# Mutating a minibinder against a PrcB family protein

The target is a protease complex subunit of the PrcB family, from Flavobacteriaceae.

Target sequence: MKNLIYLVLSLFVLTACSNDDNDVIANDVQFTTVGKNTLHGGENIPQSNFVFNNETDWNNFLIQVNAINDVSGTFNETEIDFTAFTVIAVVDEVKTSGSQISIINVMENTNNIQIAKELTIYSTTVISQPFHIIKIPKTNKPIIFN

Starting binder sequence: SEEIEMYKKNMATLRFLMNLVRDRLDEAKAALKNGDEDAKKEIKELEENLQELEKLYEKAYAKYEKAVAEYEKEHHHQ

Predicted complex (target, then binder):
Amino acid sequence: MKNLIYLVLSLFVLTACSNDDNDVIANDVQFTTVGKNTLHGGENIPQSNFVFNNETDWNNFLIQVNAINDVSGTFNETEIDFTAFTVIAVVDEVKTSGSQISIINVMENTNNIQIAKELTIYSTTVISQPFHIIKIPKTNKPIIFN
Amino acid sequence: SEEIEMYKKNMATLRFLMNLVRDRLDEAKAALKNGDEDAKKEIKELEENLQELEKLYEKAYAKYEKAVAEYEKEHHHQ
């Protein structure tokens, strides 16, 4: 009886240790802004978080963003080396006020990368859909958005 | 084509947004008439936003027309 309970607790502890390993190795990741602005409406890009690891998916996203206006013309760069970088885009929903979405922290854990973002709403009355696009060093880890 | 349908969706969304802004503009104008001086700033912002949305609609319409013309040209050559 005690040996069976000990075995079950031992398995539970192993699972708990795996979760704790995620918390033990946490490092801030340097990131570079690719583009940070608002869409003015009509692009039909849903609220979503995007992870791009190849040029094809990135260029398809740029086609959507540029459907009406040359939005990517305001970006710091549009040619990305996907052998060295992963691109992360956060696109929030359409607002009826001036707005900003910011990636404020990128944290690398043992088994994932966590993205912290912050929405700011301004007092201006305008249709806006905020986005923030960054690049980080190339990664195959799952990206978790908070 | 998929391109033509995309531009149709863009125009439909812009029309919805323009109507939303027009409704807000009517409300703000009514508020100003009733003595709400803060409505002056809101009216200016809404008018600027409406002008911008109208320009975006014109761009989407021009892209739509170009896409339709190119589609018809390809089918005319066959």

All structures and effects described here come from computation, and none from experiment.

## K59M

Does K59M bring about stronger predicted binding than the starting design, our first parent? No, it weakens greatly. On binder helix 2, K59 hydrogen-bonds to target N69. With methionine, the variant has no reliable docked position, so this site may prefer a polar side chain to a hydrophobic one.

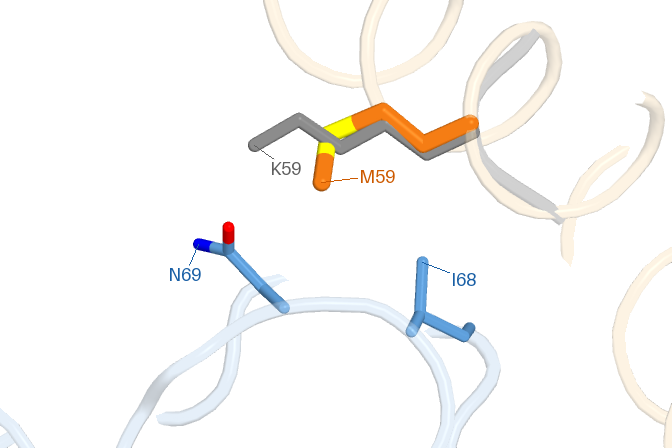
K59M near target I68 and N69, overlaid on the parent's pose, with the old side chain gray, the new one orange and target residues blue. Dashes in these pictures mark polar contacts in a single prediction; some don't hold up in repeat predictions, and the text doesn't count them.

## N49L

Is predicted binding impaired by N49L? Yes, severely. N49, on helix 2, rests against target loop residues V126 and I127 and hydrogen-bonds to the I127 backbone. Leucine is similar in size but lacks the polar amide, which may be why the variant cannot be placed with confidence.

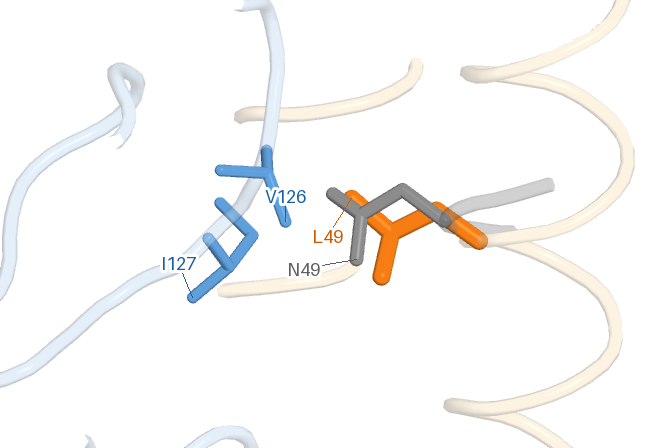
N49L beside target V126 and I127.

## T13S and R24M

Would T13S and R24M leave the binder binding any differently from the parent? Yes, much more strongly in the prediction. Both sit on helix 1. Serine keeps threonine's contact with target G42 and its hydrogen bond to N44. R24 only grazes target T96 and T125, whereas the uncharged M24 settles against T96. Binder M6 also gains contact with target I63.

The added packing may explain the gain, but neither mutation is tested alone. Both carry forward into the new parent.

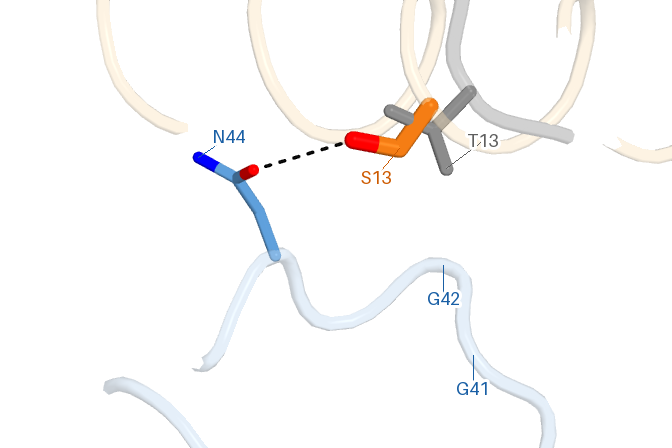
T13S with target G41, G42 and N44.

## E2A

Should I prioritize E2A when choosing which binders to make? Yes, predicted binding rises. Neither glutamate nor alanine at this spot near the start of helix 1 touches the target consistently, so contacts do not explain the gain. E2A joins the parent.

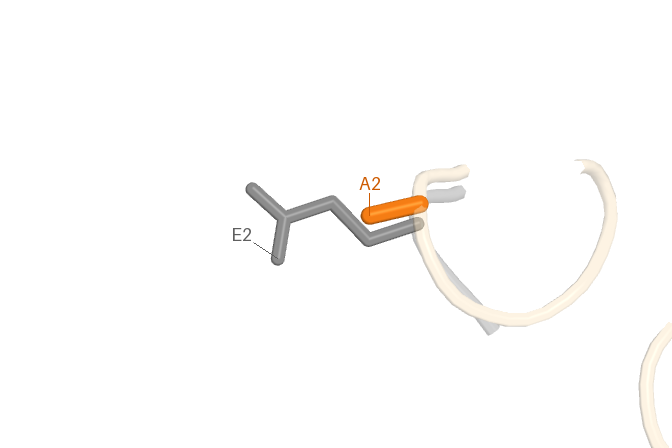
E2A, with no target residue close enough to draw.

## S13T and Q51K

Do S13T and Q51K give stronger predicted binding than the parent? No, it weakens. Restoring threonine keeps the same contacts with target G42 and N44, and position 51, on helix 2, has no lasting target contact as either glutamine or lysine. Binder K63 gains a hydrogen bond to the target's A67 backbone. These contacts leave the decline unexplained.

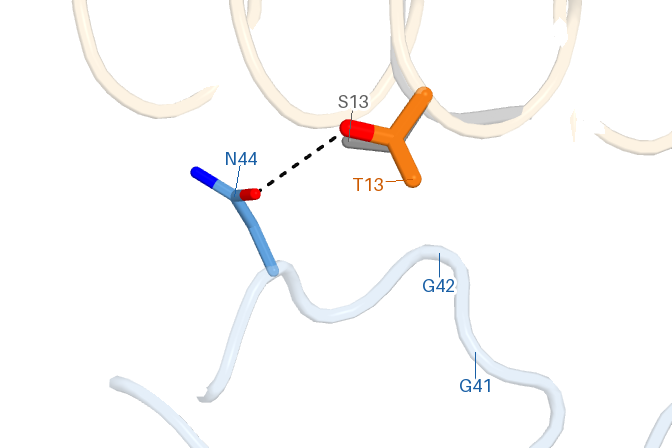
S13T with target G41, G42 and N44.

## N49H and E52P

Is modelled binding impaired by N49H and E52P? Yes, heavily, and no dependable complex emerges. The pair replaces both the amide that bonds to target I127 and the glutamate that now touches and hydrogen-bonds to target H40. Proline also tends to disrupt helices, but either mutation could be responsible.

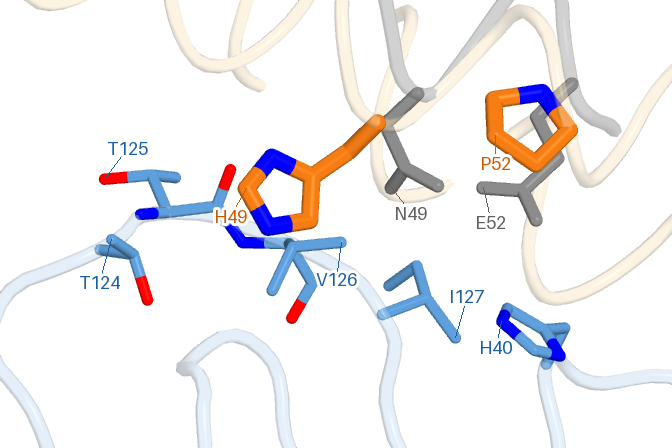
N49H and E52P overlaid on the parent's pose, near target H40 and T124 through I127.

## L46H and L56W

Would L46H and L56W change how the binder holds the target? Yes, it is predicted to bind more weakly. On helix 2, L46 lies against target T125, which the more polar histidine hardly reaches. The bulky W56 keeps leucine's contacts with target H40 and I68.

Binder E45 and N49 gain hydrogen bonds to target T125, and K63 to A67. However, binder N10, E42 and E45 lose their packing against target I68, T125 and T124, respectively. The new bonds apparently do not make up for a looser fit.

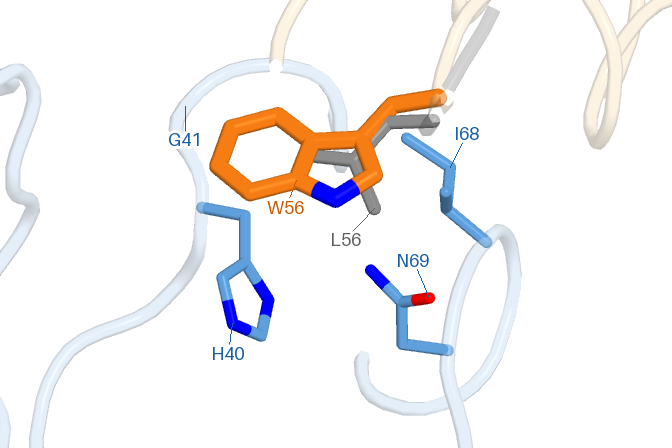
L56W among target H40, G41, I68 and N69.

## L14E and L56I

Should I prioritize L14E with L56I? No, predicted binding falls sharply, and the binder's placement becomes uncertain. L14, on helix 1, covers target G42 and I68, while L56 meets H40 and I68 from helix 2. Burying a charge beside I68 is a plausible cost, though isoleucine's different branching could also contribute.

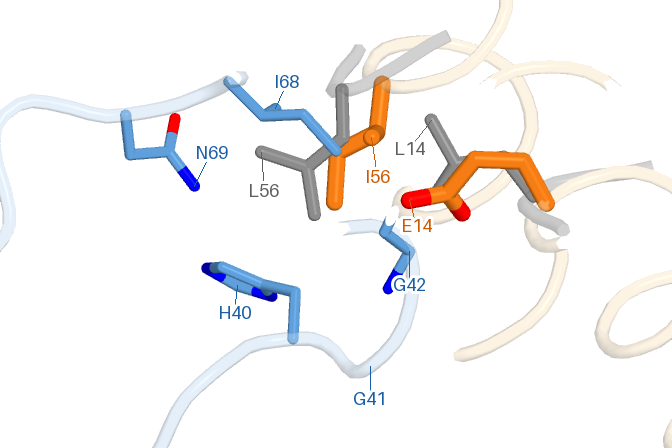
L14E and L56I near target H40, G41, G42, I68 and N69.

## K63P

Does K63P strengthen predicted binding over the parent's? No, it weakens greatly. Binder K63, on helix 2, leans against target A67 and I68. Proline removes that long side chain and probably distorts the helix, and the variant finds no convincing way to dock.

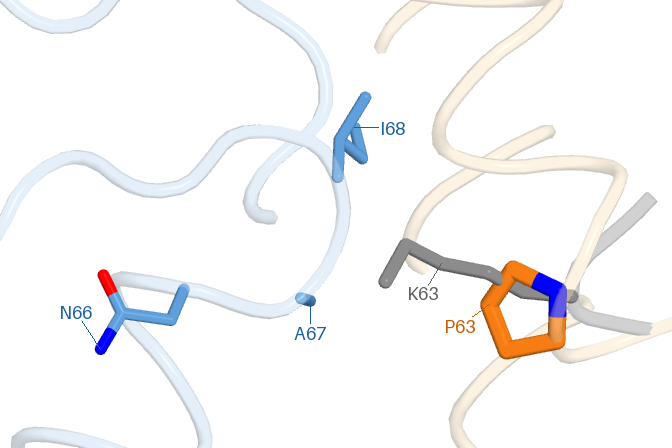
K63P overlaid on the parent's pose, beside target N66, A67 and I68.

## Q51K

Is predicted binding impaired by Q51K alone? Yes, severely. Again neither side chain holds a target contact, but the neighboring binder E52 loses its hydrogen bond to target H40. The new positive charge might distract that glutamate, though this is speculation. Q51K could therefore account for the earlier decline with S13T, so that variant does not show serine to be better than threonine.

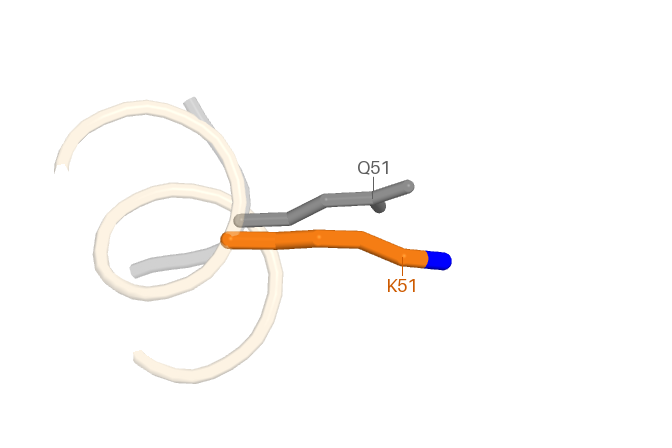
Q51K, with no target residue close enough to draw.

## N49H and E52F

Would N49H and E52F leave the binder binding any differently? Yes, far more weakly in the model. H49 preserves the contacts with target V126 and I127, including the backbone hydrogen bond. F52 still touches target H40 but cannot hydrogen-bond to it. That loss may matter, although the histidine could be costly too.

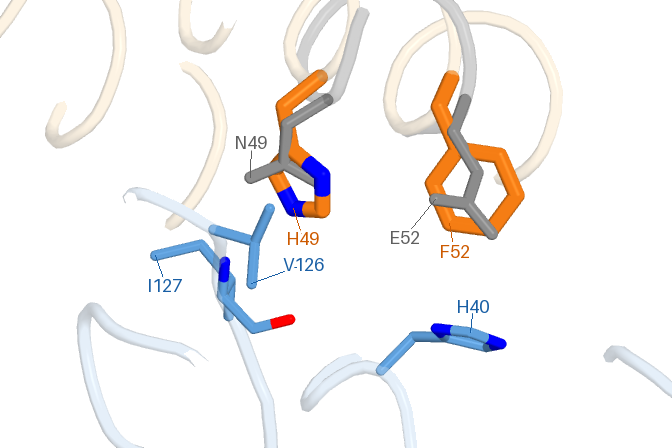
N49H and E52F with target H40, V126 and I127.

## N49H

Should I prioritize N49H by itself? No, expected binding falls steeply, and the docking is unreliable. Histidine is thus damaging without any change at position 52. Since it can reach the target's I127 backbone in the previous variant, a hydrogen bond seems insufficient here, and asparagine's compact shape may matter as well.

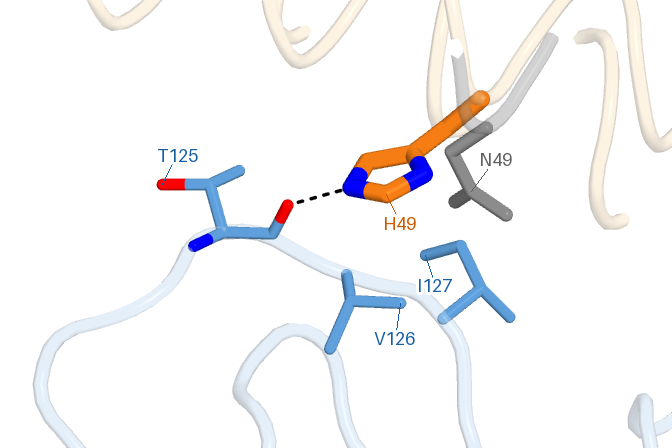
N49H beside target T125, V126 and I127.

## E45R and K63F

Do E45R and K63F bring about stronger predicted binding? No, it is much weaker, with no trustworthy arrangement of the complex. E45, on helix 2, contacts target T124 and T125 and hydrogen-bonds to the T125 backbone. Arginine reverses its charge, while phenylalanine puts a rigid ring where lysine lay along target A67 and I68. Their effects cannot be separated.

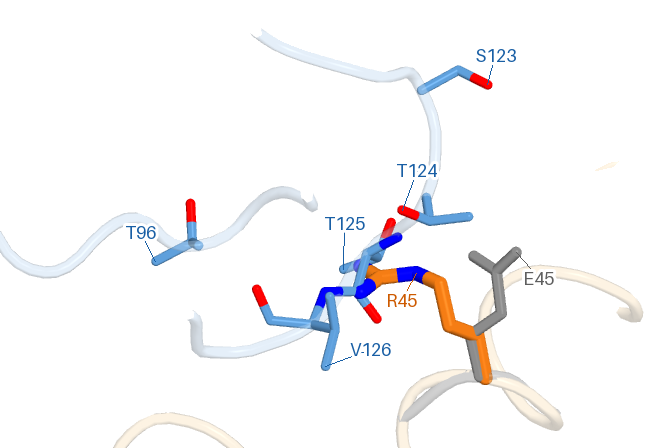
E45R overlaid on the parent's pose, near target T96 and S123 through V126.

## S13T and N49D

Is computed binding impaired by S13T and N49D? Yes, badly, and the binder has no well-defined position. Threonine fits against target G42 and N44 in earlier designs, so suspicion falls on aspartate. It resembles asparagine in shape but is charged and cannot donate a side-chain hydrogen bond, which may suit the target's I127 backbone poorly.

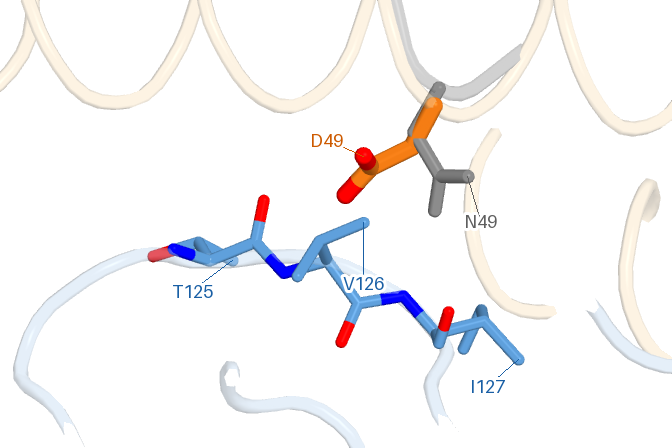
N49D overlaid on the parent's pose, beside target T125, V126 and I127.

## E45H

Would E45H make the binder bind differently from the parent? Yes, the prediction is for much weaker binding. Histidine only brushes target T125, giving up glutamate's backbone hydrogen bond and its packing against T124 and T125. Binder E52 also loses its bond to target H40. The loop appears to favor glutamate's flexible reach and acidic tip.

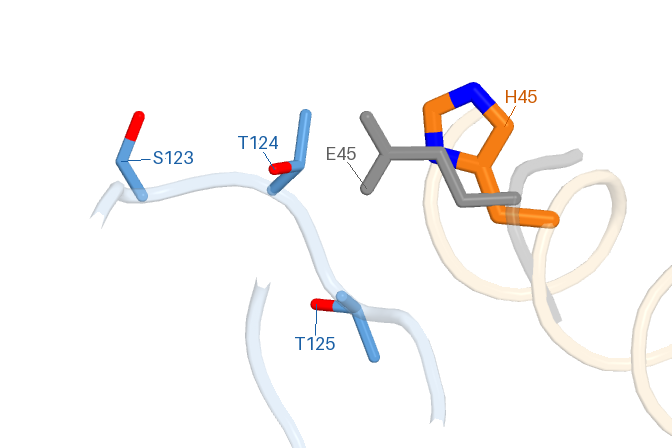
E45H near target S123, T124 and T125.

## E45G and L46A

Should I prioritize E45G with L46A? No, predicted binding drops a long way. Both small residues scarcely reach target T125, the backbone hydrogen bond disappears, and binder E42 loses contact with T125 too. Stripping these side chains probably leaves the loop unsupported, and glycine may also loosen helix 2.

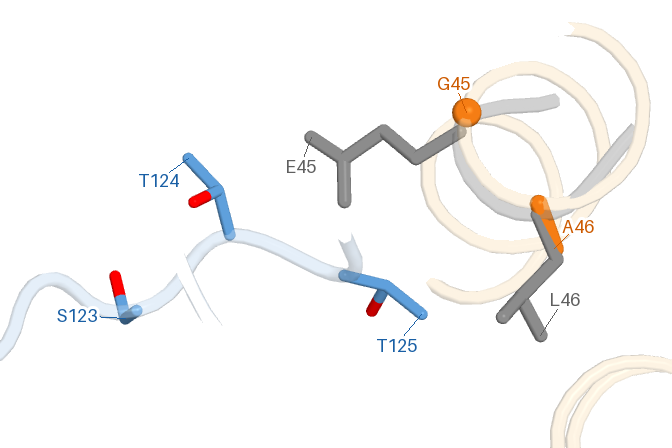
E45G and L46A near target S123, T124 and T125.

## L17Q

Does L17Q give stronger predicted binding than the parent? No, it weakens greatly, and no credible binding position remains. From helix 1, L17 bridges target G41 and I127. A polar amide probably fits poorly where leucine covers a glycine and a hydrophobic side chain.

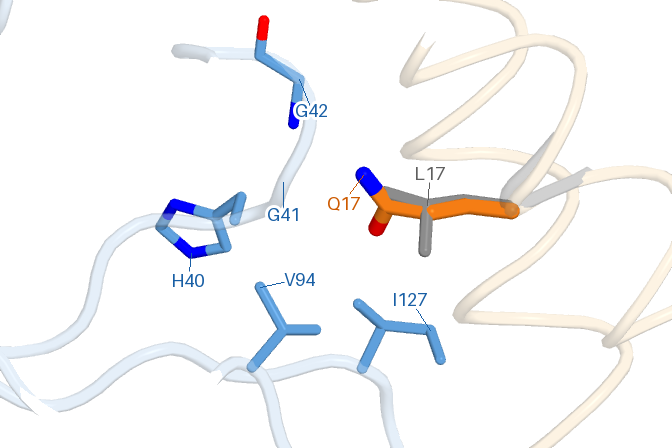
L17Q overlaid on the parent's pose, among target H40, G41, G42, V94 and I127.

## K59H

Is predicted binding impaired by K59H? No, it is roughly preserved, and the parent stays. Histidine gives up the hydrogen bond to target N69 and only skims I68. Binder L56 gains contact with N69, while K63 trades its packing on target A67 and I68 for a bond to the A67 backbone. The N69 bond therefore seems dispensable, and its loss alone is unlikely to explain K59M.

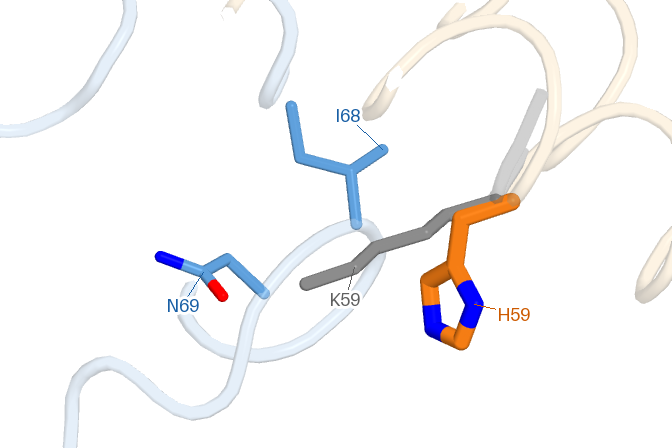
K59H beside target I68 and N69.

## What this target wants from a binder

The best design carries E2A, T13S and R24M. It is predicted to bind much more strongly than the start, with a confidently modelled interface.

Final binder sequence: SAEIEMYKKNMASLRFLMNLVRDMLDEAKAALKNGDEDAKKEIKELEENLQELEKLYEKAYAKYEKAVAEYEKEHHHQ

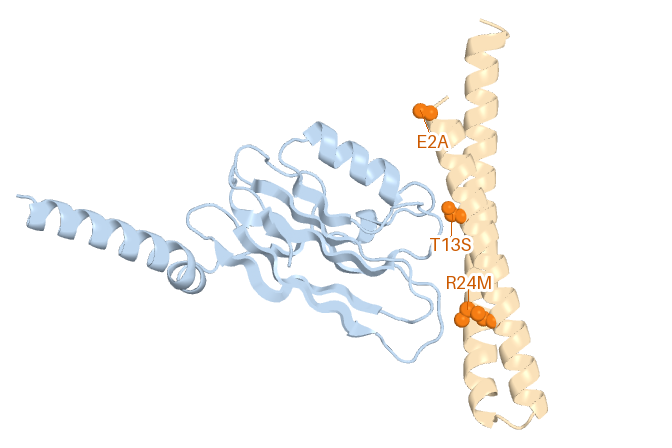
The final complex, with the target pale blue, the binder pale orange and side chains that differ from the start as orange spheres.

On helix 1, the predictions favor hydrophobic side chains: L17 against target G41 and I127, and probably L14 against G42 and I68. Binder M6, V21 and M24 extend this packing, while N10 and a small hydroxyl at position 13 hydrogen-bond to the target's G42–N44 loop.

On helix 2, they favor E45 and N49 for their fit and backbone hydrogen bonds along the target's T124–I127 loop. No replacement tried at either position is tolerated. L46 against target T125, E52 against H40 and L56 against H40 and I68 also look worth keeping, though each is changed only in pairs. Binder K63 covers target A67 and I68, and position 59 accepts lysine or histidine but not methionine.

The predictions argue against proline in helix 2, polar or charged replacements for the interface leucines, and trimming the side chains around target T125. Positions without target contacts matter too, with alanine favored at binder position 2 and lysine disfavored at 51.